Side-chain swaps in an antibody Fv against the SD1-8 PAN domain

The site on the PAN domain of the Arabidopsis thaliana receptor-like serine/threonine-protein kinase SD1-8 posed a mixed chemical problem. Its strands offered nonpolar leucines and valines, its loops carried charges of both signs, and a glycine-rich stretch presented little but backbone. An antibody Fv had to cover the greasy parts while leaving the polar groups either paired or open to water.

Target sequence: CGGGDGFVRLKKMKLPDTTTASVDRGIGVKECEQKCLRDCNCTAFANTDIRGSGSGCVTWTGELFDIRNYAKGGQDLYVRLA

Starting Fv: VH: QVQLQESGPGLVKPSETLSLTCTVSGFTSKFKMDHWVRQAPGKGLEWLGVIINNVDTDYNTPFTSRLTISVDTSKNQFSLKLSSVTAADTAVYYCARTGVRRRLHWGQGTLVTVSS VL: EIVLTQSPDFQSVTPKEKVTITCRASQSVGRQLHWYQQKPDQSPKLLIKHASYRVSGIPSRFSGSGSGTDFTLTINSLEAEDAATYYCQQWDELPLTFGQGTKLEIK

Structure prediction before any mutation:
């Protein structure tokens, strides 16, 4: 991937299916972005509240499924673009 | 290789609806964002709106009352309808698509003239 | 909405000279700032993605720099074929927005 990728922020999204997601608690949005960027298989990330644990980094690899825009609520989803 | 091709009438009368279709080939990502962008003669580029993953639309504020973007997944097409057009809507219209780990791919553009 | 302001609007340039075009964003876009070249009757052509990454096939005389709100496109040793209009574009968030354009002509 070589560092030429970036992310678009999509607001108010239902997050993708999380069964294949990786979770890393205790890191913020900038570190989450860097984690995803360094992993060439990472397709998206979100930095979101994880069941009362404070914010956490969620990253996905592979295809993104079950994505929807919510009228209210939802979360920022950062999708990798080349 | 990704290819996008705009099609539709090049001349539309004032107050009528401008309708264009973009046909896409060579795109393999399932997640996609399908955009329309236009450029009035001698002017800059203006983003009109997007349909995300065939479902969610987001329209640029000046166009929210007049613009509809829709899809036909069986034909791998997406479409623009802009109602109540005036001469100010004369422009080259571009379709564009991106997706996961894809750059933005543009069509070649099609001129639509709004004139009596 | 993120407004992008380019400078200059127009520049007439002698071949072989260095050209600098700037783009200022109304709020931080990180590195999600892209540069396009557009020649008459053609669609925009991506030159530089994510502030500084030259797209494959783009001559090395084109380079980009910046992050946050201030960005620069540089053409080292201008060629006649570089006469075109150049746009910056951000994709940090929707709506996508473009700068007003910078037209380069050859003296």
């Amino acid at each position: 991937c070589g560092g030429g990728d970036g992310f678009v922020r999509l607001k108010k999204m239902k997050l993708p299916d999380t069964t294949t997601a990786s979770v890393d608690r205790g890191i913020g949005v900038k570190e989450c972005e860097q984690k995803c960027l360094r992993d060439c298989n990472c397709t998206a990330f979100a930095n979101t509240d994880i069941r009362g644990s404070g914010s956490g980094c969620v990253t996905w690899t592979g295809e993104l499924f079950d994505i929807r825009n919510y009228a209210k609520g939802g979360q920022d989803l950062y999708v990798r673009l080349a | 290789q990704v290819q996008l091709q705009e099609s539709g009438p090049g001349l539309v009368k004032p107050s009528e609806t401008l309708s264009l279709t973009c046909t896409v080939s060579g795109f393999t990502s399932k997640f996609k964002m399908d955009h329309w962008v236009r450029q009035a003669p001698g002017k800059g580029l203006e983003w009109l709106g997007v349909i995300i993953n065939n479902v969610d639309t987001d329209y640029n504020t000046p166009f929210t009352s007049r613009l509809t973007i829709s899809v036909d997944t069986s034909k791998n097409q997406f479409s623009l309808k802009l109602s109540s057009v005036t001469a100010a809507d004369t422009a080259v219209y571009y379709c564009a698509r991106t997706g996961v780990r894809r750059r933005l791919h543009w069509g070649q553009g099609t001129l639509v003239t709004v004139s009596s | 909405e993120i407004v992008l302001t380019q400078s200059p609007d127009f520049q007439s340039v002698t071949p072989k000279e260095k050209v600098t075009i700037t783009c200022r964003a109304s709020q931080s876009v990180g590195r999600q700032l892209h540069w396009y070249q557009q020649k008459p009757d053609q669609s925009p052509k991506l030159l530089i993605k994510h502030a500084s990454y030259r797209v494959s096939g783009i001559p090395s005389r084109f380079s980009g720099s910046g992050s946050g709100t201030d960005f620069t496109l540089t053409i080292n040793s201008l060629e006649a074929e570089d006469a075109a209009t150049y746009y910056c574009q951000q994709w940090d968030e929707l709506p996508l927005t473009f700068g007003q354009g910078t037209k380069l002509e050859i003296k």

Structures and outcomes alike came from computation, not from measurement. Numbering ran sequentially along each chain rather than by an antibody scheme, with VH and VL marking the binder's residues.

Trial 1 combined VH Phe31→Ser, VH Val100→Leu and VL Tyr53→His, and predicted affinity stayed about level with the start. VH Ser31 exchanged nonpolar contact with target Ile67 and Val79 for hydrogen bonds to Glu63 and the Leu64 backbone. VH Leu100 additionally reached target Glu63, while VL His53 kept the tyrosine's contacts. The polar gains may have offset the lost packing. The starting design remained the current lead.

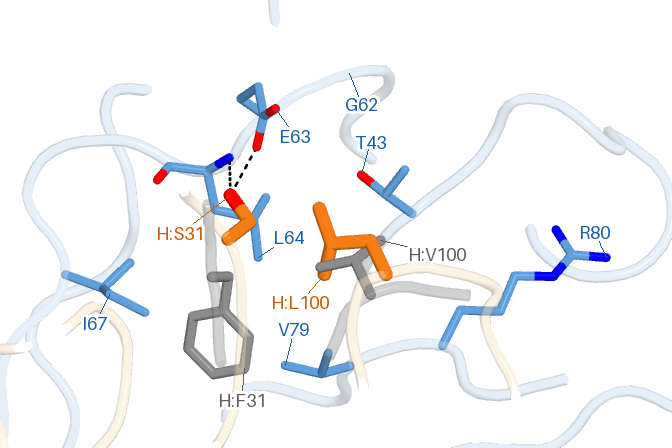
VH Val100→Leu and Phe31→Ser are shown near target Thr43, Glu63, Leu64, Ile67 and Val79, with old side chains gray, new ones orange and target residues blue. Dashes in these pictures mark polar contacts in a single prediction; some don't hold up in repeat predictions, and the text doesn't count them.

Trial 2 made VH Thr98→Tyr, Val100→Phe and Arg101→Phe, and the predicted effect was negative. VH Tyr98 hydrogen-bonded to the backbone of target Arg80, Leu81 and Ala82, and VH Phe100 reached target Val79. However, VH Phe101 lost the arginine's bonds to the target backbone at Cys40 and Arg80, and VH Arg102 lost its bond to target Ala82. The rings may have disturbed the loop's backbone pairing, though no swap could be blamed individually.

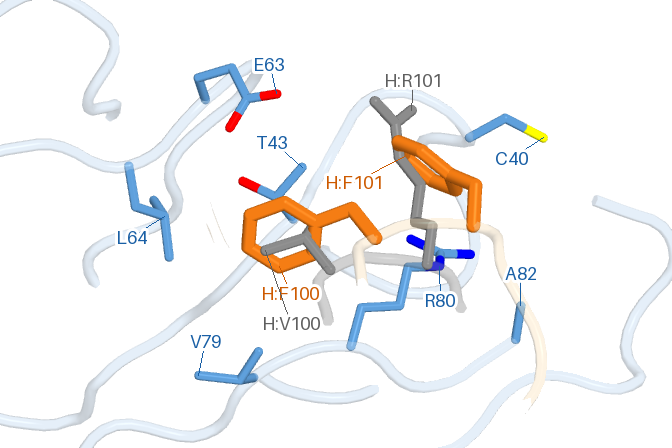
VH Arg101→Phe and Val100→Phe are shown with target Cys40, Thr43, Leu64, Val79 and Arg80.

In trial 3, VH Asp56→Ile slightly increased predicted affinity. The aspartate, in CDR-H2, had touched only target Asn69 and hydrogen-bonded to its backbone. Isoleucine gave up that bond but lay against Met13, Ile67 and Arg68 as well as Asn69. A branched hydrocarbon probably suited the target's methionine and isoleucine better than a carboxylate, which is costly to remove from water. This design became the current lead.

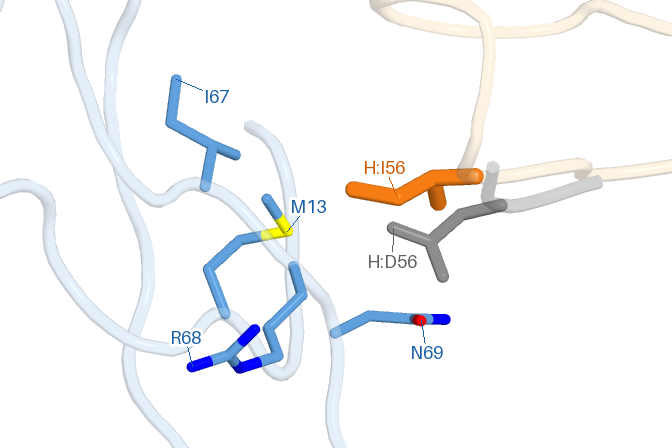
VH Asp56→Ile is shown beside target Met13, Ile67, Arg68 and Asn69.

Trial 4, the framework swap VL Lys49→Val, had a neutral predicted effect. Lysine had contacted target Gly4 and Ala82 and bonded to the Gly4 backbone, whereas the shorter valine only grazed Gly4. Neighboring VL His50 picked up a hydrogen bond to that glycine, which may have compensated. The swap was not kept.

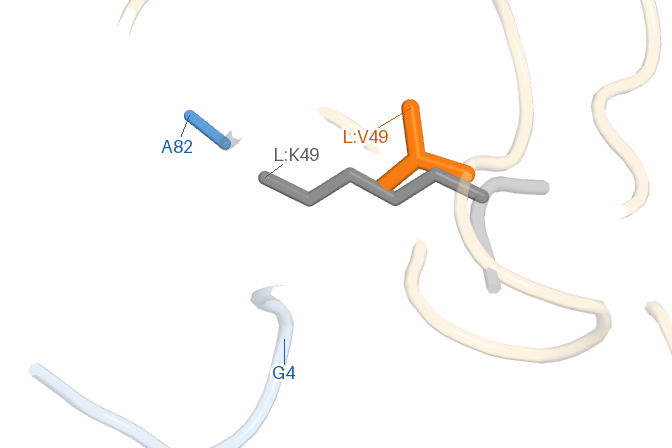
VL Lys49→Val is shown with target Gly4 and Ala82.

With VH Ile56→Trp in trial 5, the design was about as likely to bind, by the model. The indole met the same target residues as isoleucine: Met13, Ile67, Arg68 and Asn69. Extra bulk apparently added little once this patch was covered, and isoleucine stayed.

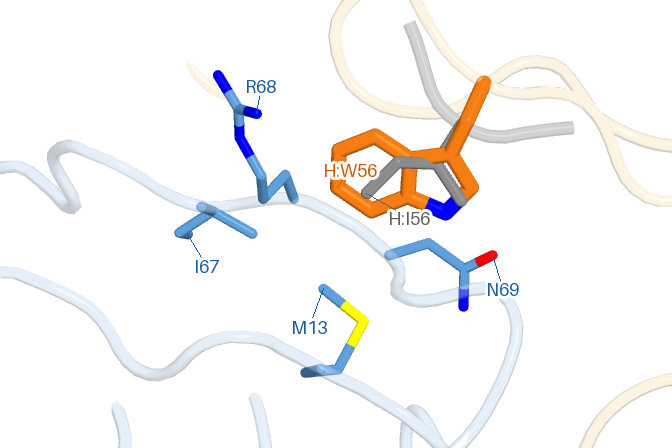
VH Ile56→Trp is drawn with target Met13, Ile67, Arg68 and Asn69.

Trial 6 introduced VL Trp91→Met, and predicted affinity increased. Both side chains, in CDR-L3, rested on target Leu81, so the local contacts did not explain the gain. Elsewhere, VH Met33 regained contact with target Leu10, and VL His50 bonded to the backbone of target Gly4. The slimmer, flexible methionine may have let the surrounding interface settle. The swap was carried into the current lead.

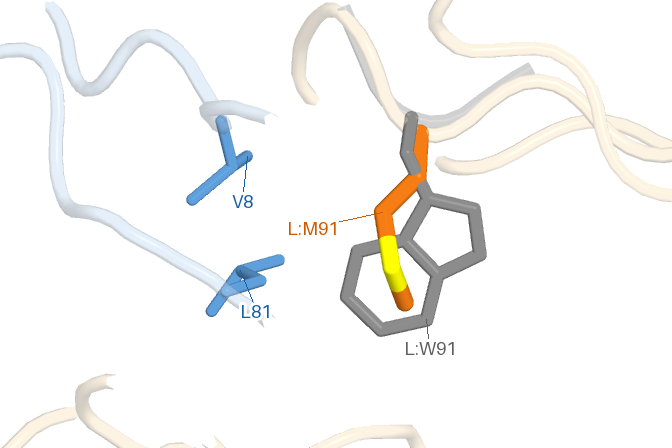
VL Trp91→Met is shown beside target Val8 and Leu81.

Trial 7 joined VH Lys30→Tyr, VH Arg103→Val and VL Asp92→His, with no appreciable change in predicted affinity. VH Tyr30 extended the lysine's contact with target Glu63 to Leu64 and Phe65, and VH Val103 settled against target Ala82. VL His92 preserved the backbone pairing with target Arg9. Other binder residues lost contact with target Leu10, Leu64 and Arg80, perhaps canceling the gains, and none of the swaps was kept.

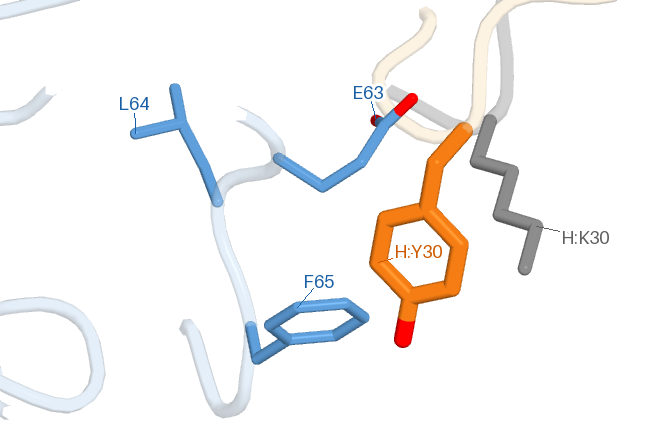
VH Lys30→Tyr is shown with target Glu63, Leu64 and Phe65.

For VH Arg102→Ile, in trial 8, the predicted effect was neutral. This CDR-H3 position lost its backbone hydrogen bond to target Ala82, while adjacent VH Arg103 came into contact with that alanine. The bond therefore seemed dispensable or easily offset. The current lead was unchanged.

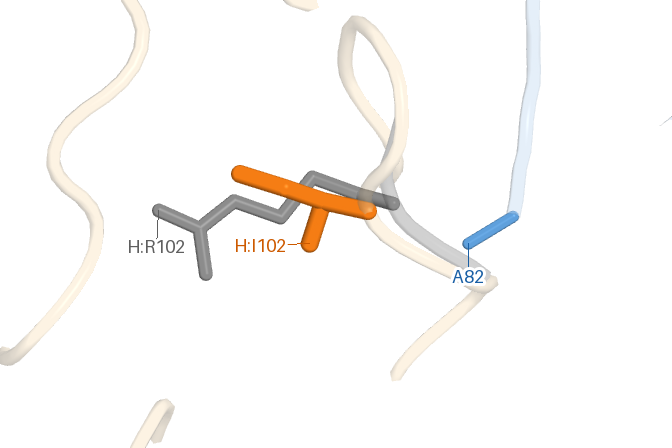
VH Arg102→Ile is drawn next to target Ala82.

Trial 9, VL Lys49→His, made the design far less likely to bind, by the model. Lysine had rested against target Ala82, but histidine found no lasting contact, and the Fv took a different position on the target. Because valine had been tolerated here, losing the lysine was an unlikely explanation by itself. The rigid ring may have fitted poorly in the original arrangement. The swap was discarded.

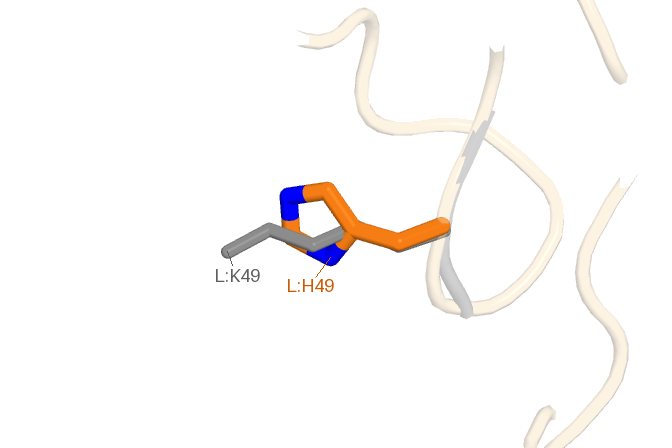
VL Lys49→His is shown with the old binder overlaid on the new pose and no target residue near enough to draw.

Trial 10 combined VL Gln27→Trp, Lys49→Val and Asp92→Glu, and predicted affinity held steady. VL position 27 engaged the target neither before nor after, and VL Val49 again only brushed target Gly4. VL Glu92 retained the bond to target Arg9, as was reasonable for an interaction between main chains. The current lead stood.

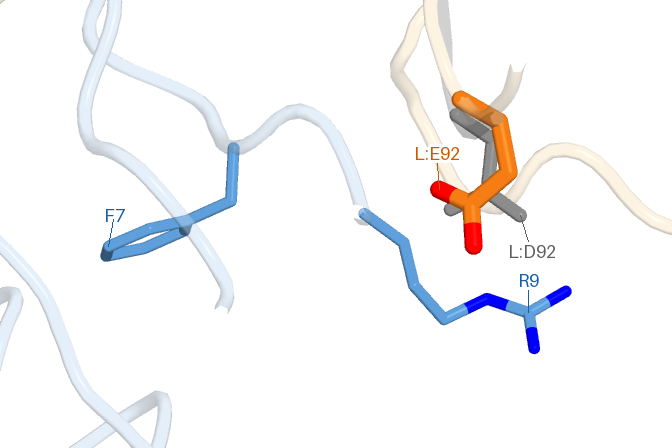
VL Asp92→Glu is shown with target Phe7 and Arg9.

Trial 11 combined VH Ser29→Gly, Lys30→Tyr and Arg101→Lys, and the predicted effect was slightly positive. In CDR-H1, VH Gly29 came just within reach of target Glu63, while VH Tyr30 bonded to that glutamate through its backbone and added contact with target Phe65. VH Lys101 preserved the arginine's bonds to the backbone of target Cys40 and Arg80. Aromatic packing or glycine's flexibility may have helped, but the swaps were not separated, and the tyrosine had brought no net gain in trial 7. All three entered the current lead.

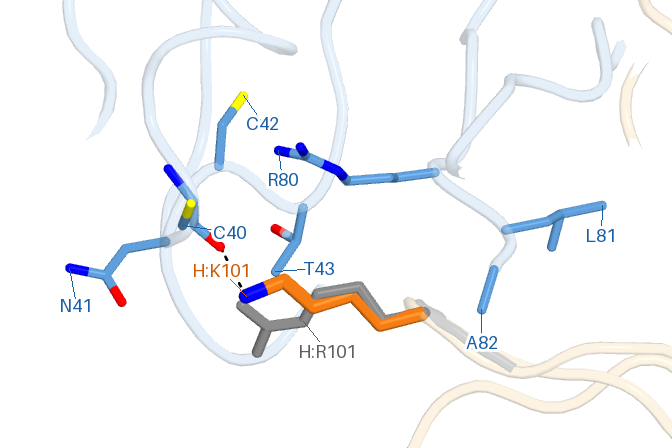
VH Arg101→Lys is shown among target Cys40, Asn41, Thr43, Arg80 and Ala82.

After VH Tyr30→His, VH Phe31→Leu and VL Met91→Phe in trial 12, the design was about equally likely to bind, by the model. VH His30 left target Phe65 for Leu64, and the smaller VH Leu31 lost target Leu10 and Val79. VH Met33 took up contact with target Val8 and Val79, and VL Phe91 also reached Val8. Nonpolar coverage seemed merely redistributed, and the swaps were dropped.

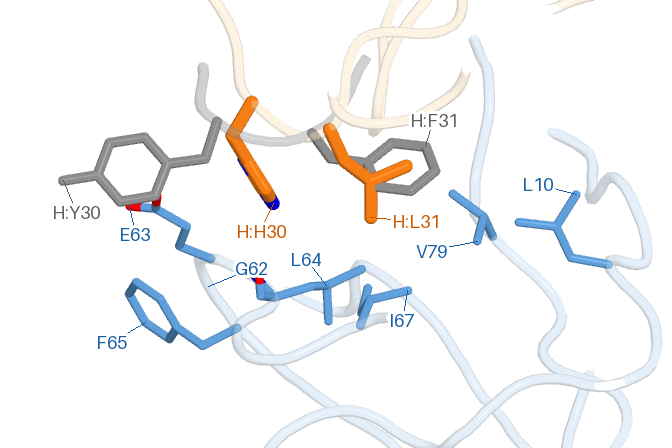
VH Tyr30→His and Phe31→Leu are shown with target Leu10, Glu63, Leu64, Phe65, Ile67 and Val79.

Trial 13 made VH Tyr30→Asn, VH Arg102→Ser and VL Gln32→Glu, with a neutral predicted effect. VH Asn30 lost target Phe65 but hydrogen-bonded to Glu63, suggesting that a ring was not essential there. VH Ser102 kept the backbone bond to target Ala82, and VL Glu32 kept the bond to the backbone of target Phe7. The current lead did not change.

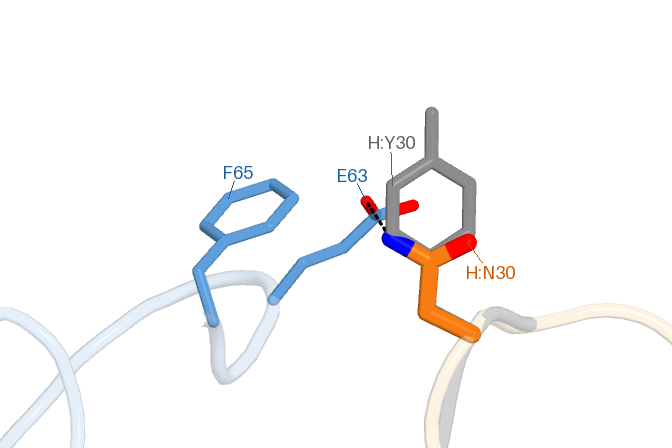
VH Tyr30→Asn is drawn beside target Glu63 and Phe65.

Trial 14 applied VL Gln32→Glu alone, and predicted affinity was essentially unchanged. Amide and carboxylate both lay against target Gly6 and hydrogen-bonded to the Phe7 backbone. Shape and hydrogen bonding appeared to matter more than charge at this CDR-L1 position, where glutamine was retained.

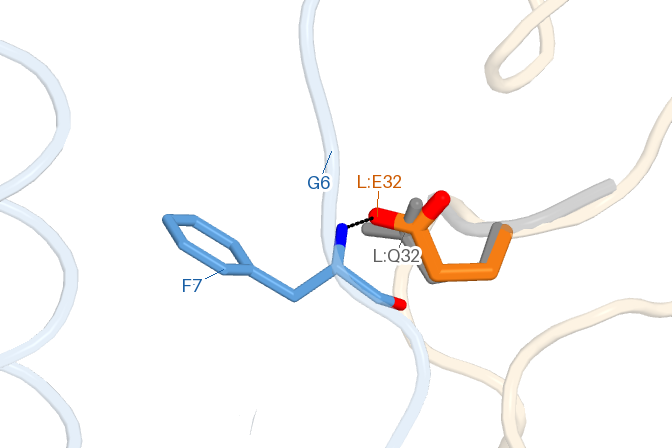
VL Gln32→Glu is shown with target Gly6 and Phe7.

In trial 15, VL Asp92→His left the design about as likely to bind, by the model. Histidine kept the main-chain bond to target Arg9 and also leaned on that residue, while VL Lys49 and His50 lost interactions with the target's glycine-rich stretch. A negative charge seemed unnecessary here, though aspartate stayed.

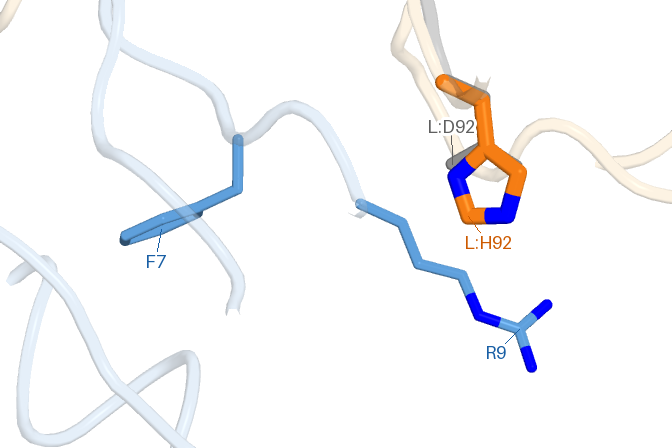
VL Asp92→His is drawn with target Phe7 and Arg9.

The predicted effect of VH Asp58→Glu, in trial 16, was neutral. Neither acid made a persistent contact from this CDR-H2 position, so the extra methylene apparently reached nothing useful. The swap was not kept.

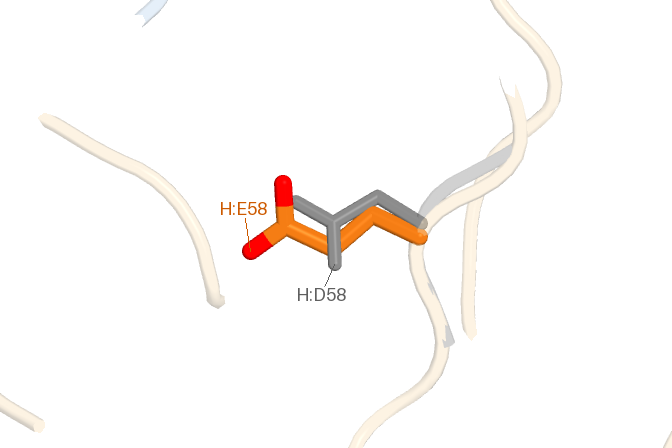
VH Asp58→Glu is shown with no target residue close enough to draw.

Trial 17, the reversal VH Lys101→Arg, left predicted affinity about the same. Arginine kept the bonds to the backbone of target Cys40 and Arg80 and added a salt bridge to Asp5, but brought its charge close to the positive Arg80. Attraction and repulsion may have balanced. Lysine stayed, although it now seemed unlikely to explain trial 11's gain by itself.

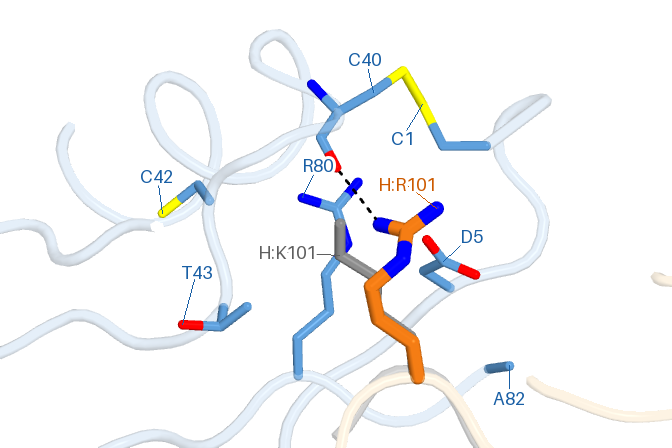
VH Lys101→Arg is shown among target Asp5, Cys40, Thr43, Arg80 and Ala82.

Trial 18 introduced VH Thr28→Lys, with no clear predicted effect. Neither residue held a contact with the target, so the added charge in CDR-H1 probably lay too far away to matter. The current lead was retained.

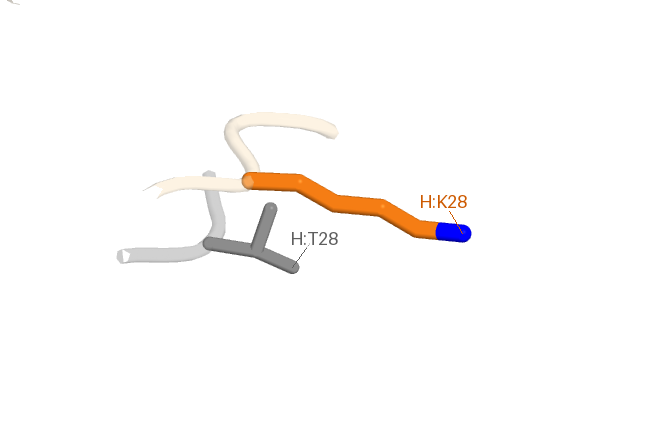
VH Thr28→Lys is shown with no target residue within drawing range.

The best design overall came from trial 11 and carried VH Ser29→Gly, Lys30→Tyr, Asp56→Ile and Arg101→Lys together with VL Trp91→Met. By the model, it was far more likely to bind than the start, although confidence in its predicted interface was only moderate.

Final Fv: VH: QVQLQESGPGLVKPSETLSLTCTVSGFTGYFKMDHWVRQAPGKGLEWLGVIINNVITDYNTPFTSRLTISVDTSKNQFSLKLSSVTAADTAVYYCARTGVKRRLHWGQGTLVTVSS VL: EIVLTQSPDFQSVTPKEKVTITCRASQSVGRQLHWYQQKPDQSPKLLIKHASYRVSGIPSRFSGSGSGTDFTLTINSLEAEDAATYYCQQMDELPLTFGQGTKLEIK

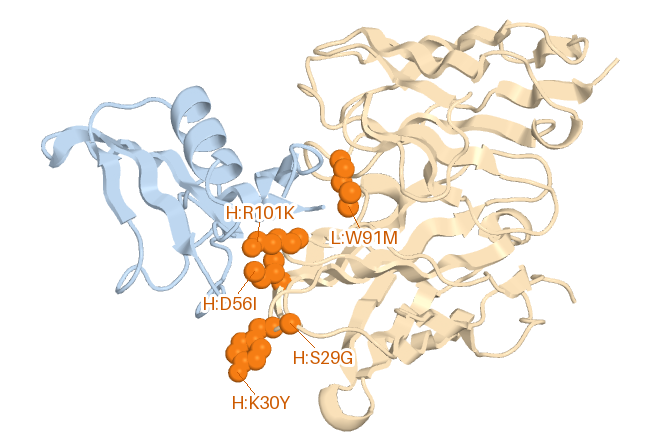
The whole final complex is shown with the target pale blue, the binder pale orange and the side chains that differ from the start as orange spheres.

Taken together, the predictions favored nonpolar cover for the target's hydrophobic residues. The gains traced to single swaps were methionine at VL 91, against target Leu81, and, more slightly, isoleucine at VH 56, against target Met13 and Ile67, where tryptophan did about as well. VH Phe31, Met33, Ile52 and Val100 together covered target Leu10, Leu64, Ile67 and Val79, although smaller residues at VH 31 were tolerated in combinations.

Around this patch, the favored designs hydrogen-bonded to the target's backbone. Lysine or arginine suited VH 101, by target Cys40 and Arg80, and glutamine or glutamate suited VL 32. VL His50 and Tyr53 lined the glycine-rich stretch, and VL Glu93, never varied, formed salt bridges with target Arg9 and Lys11. VH 30, VH 102 and VL 92 accepted varied side chains, while swaps outside the contact surface brought no gain. The predictions argued against loading VH 98, 100 and 101 with aromatic rings together, and most strongly against histidine at VL 49.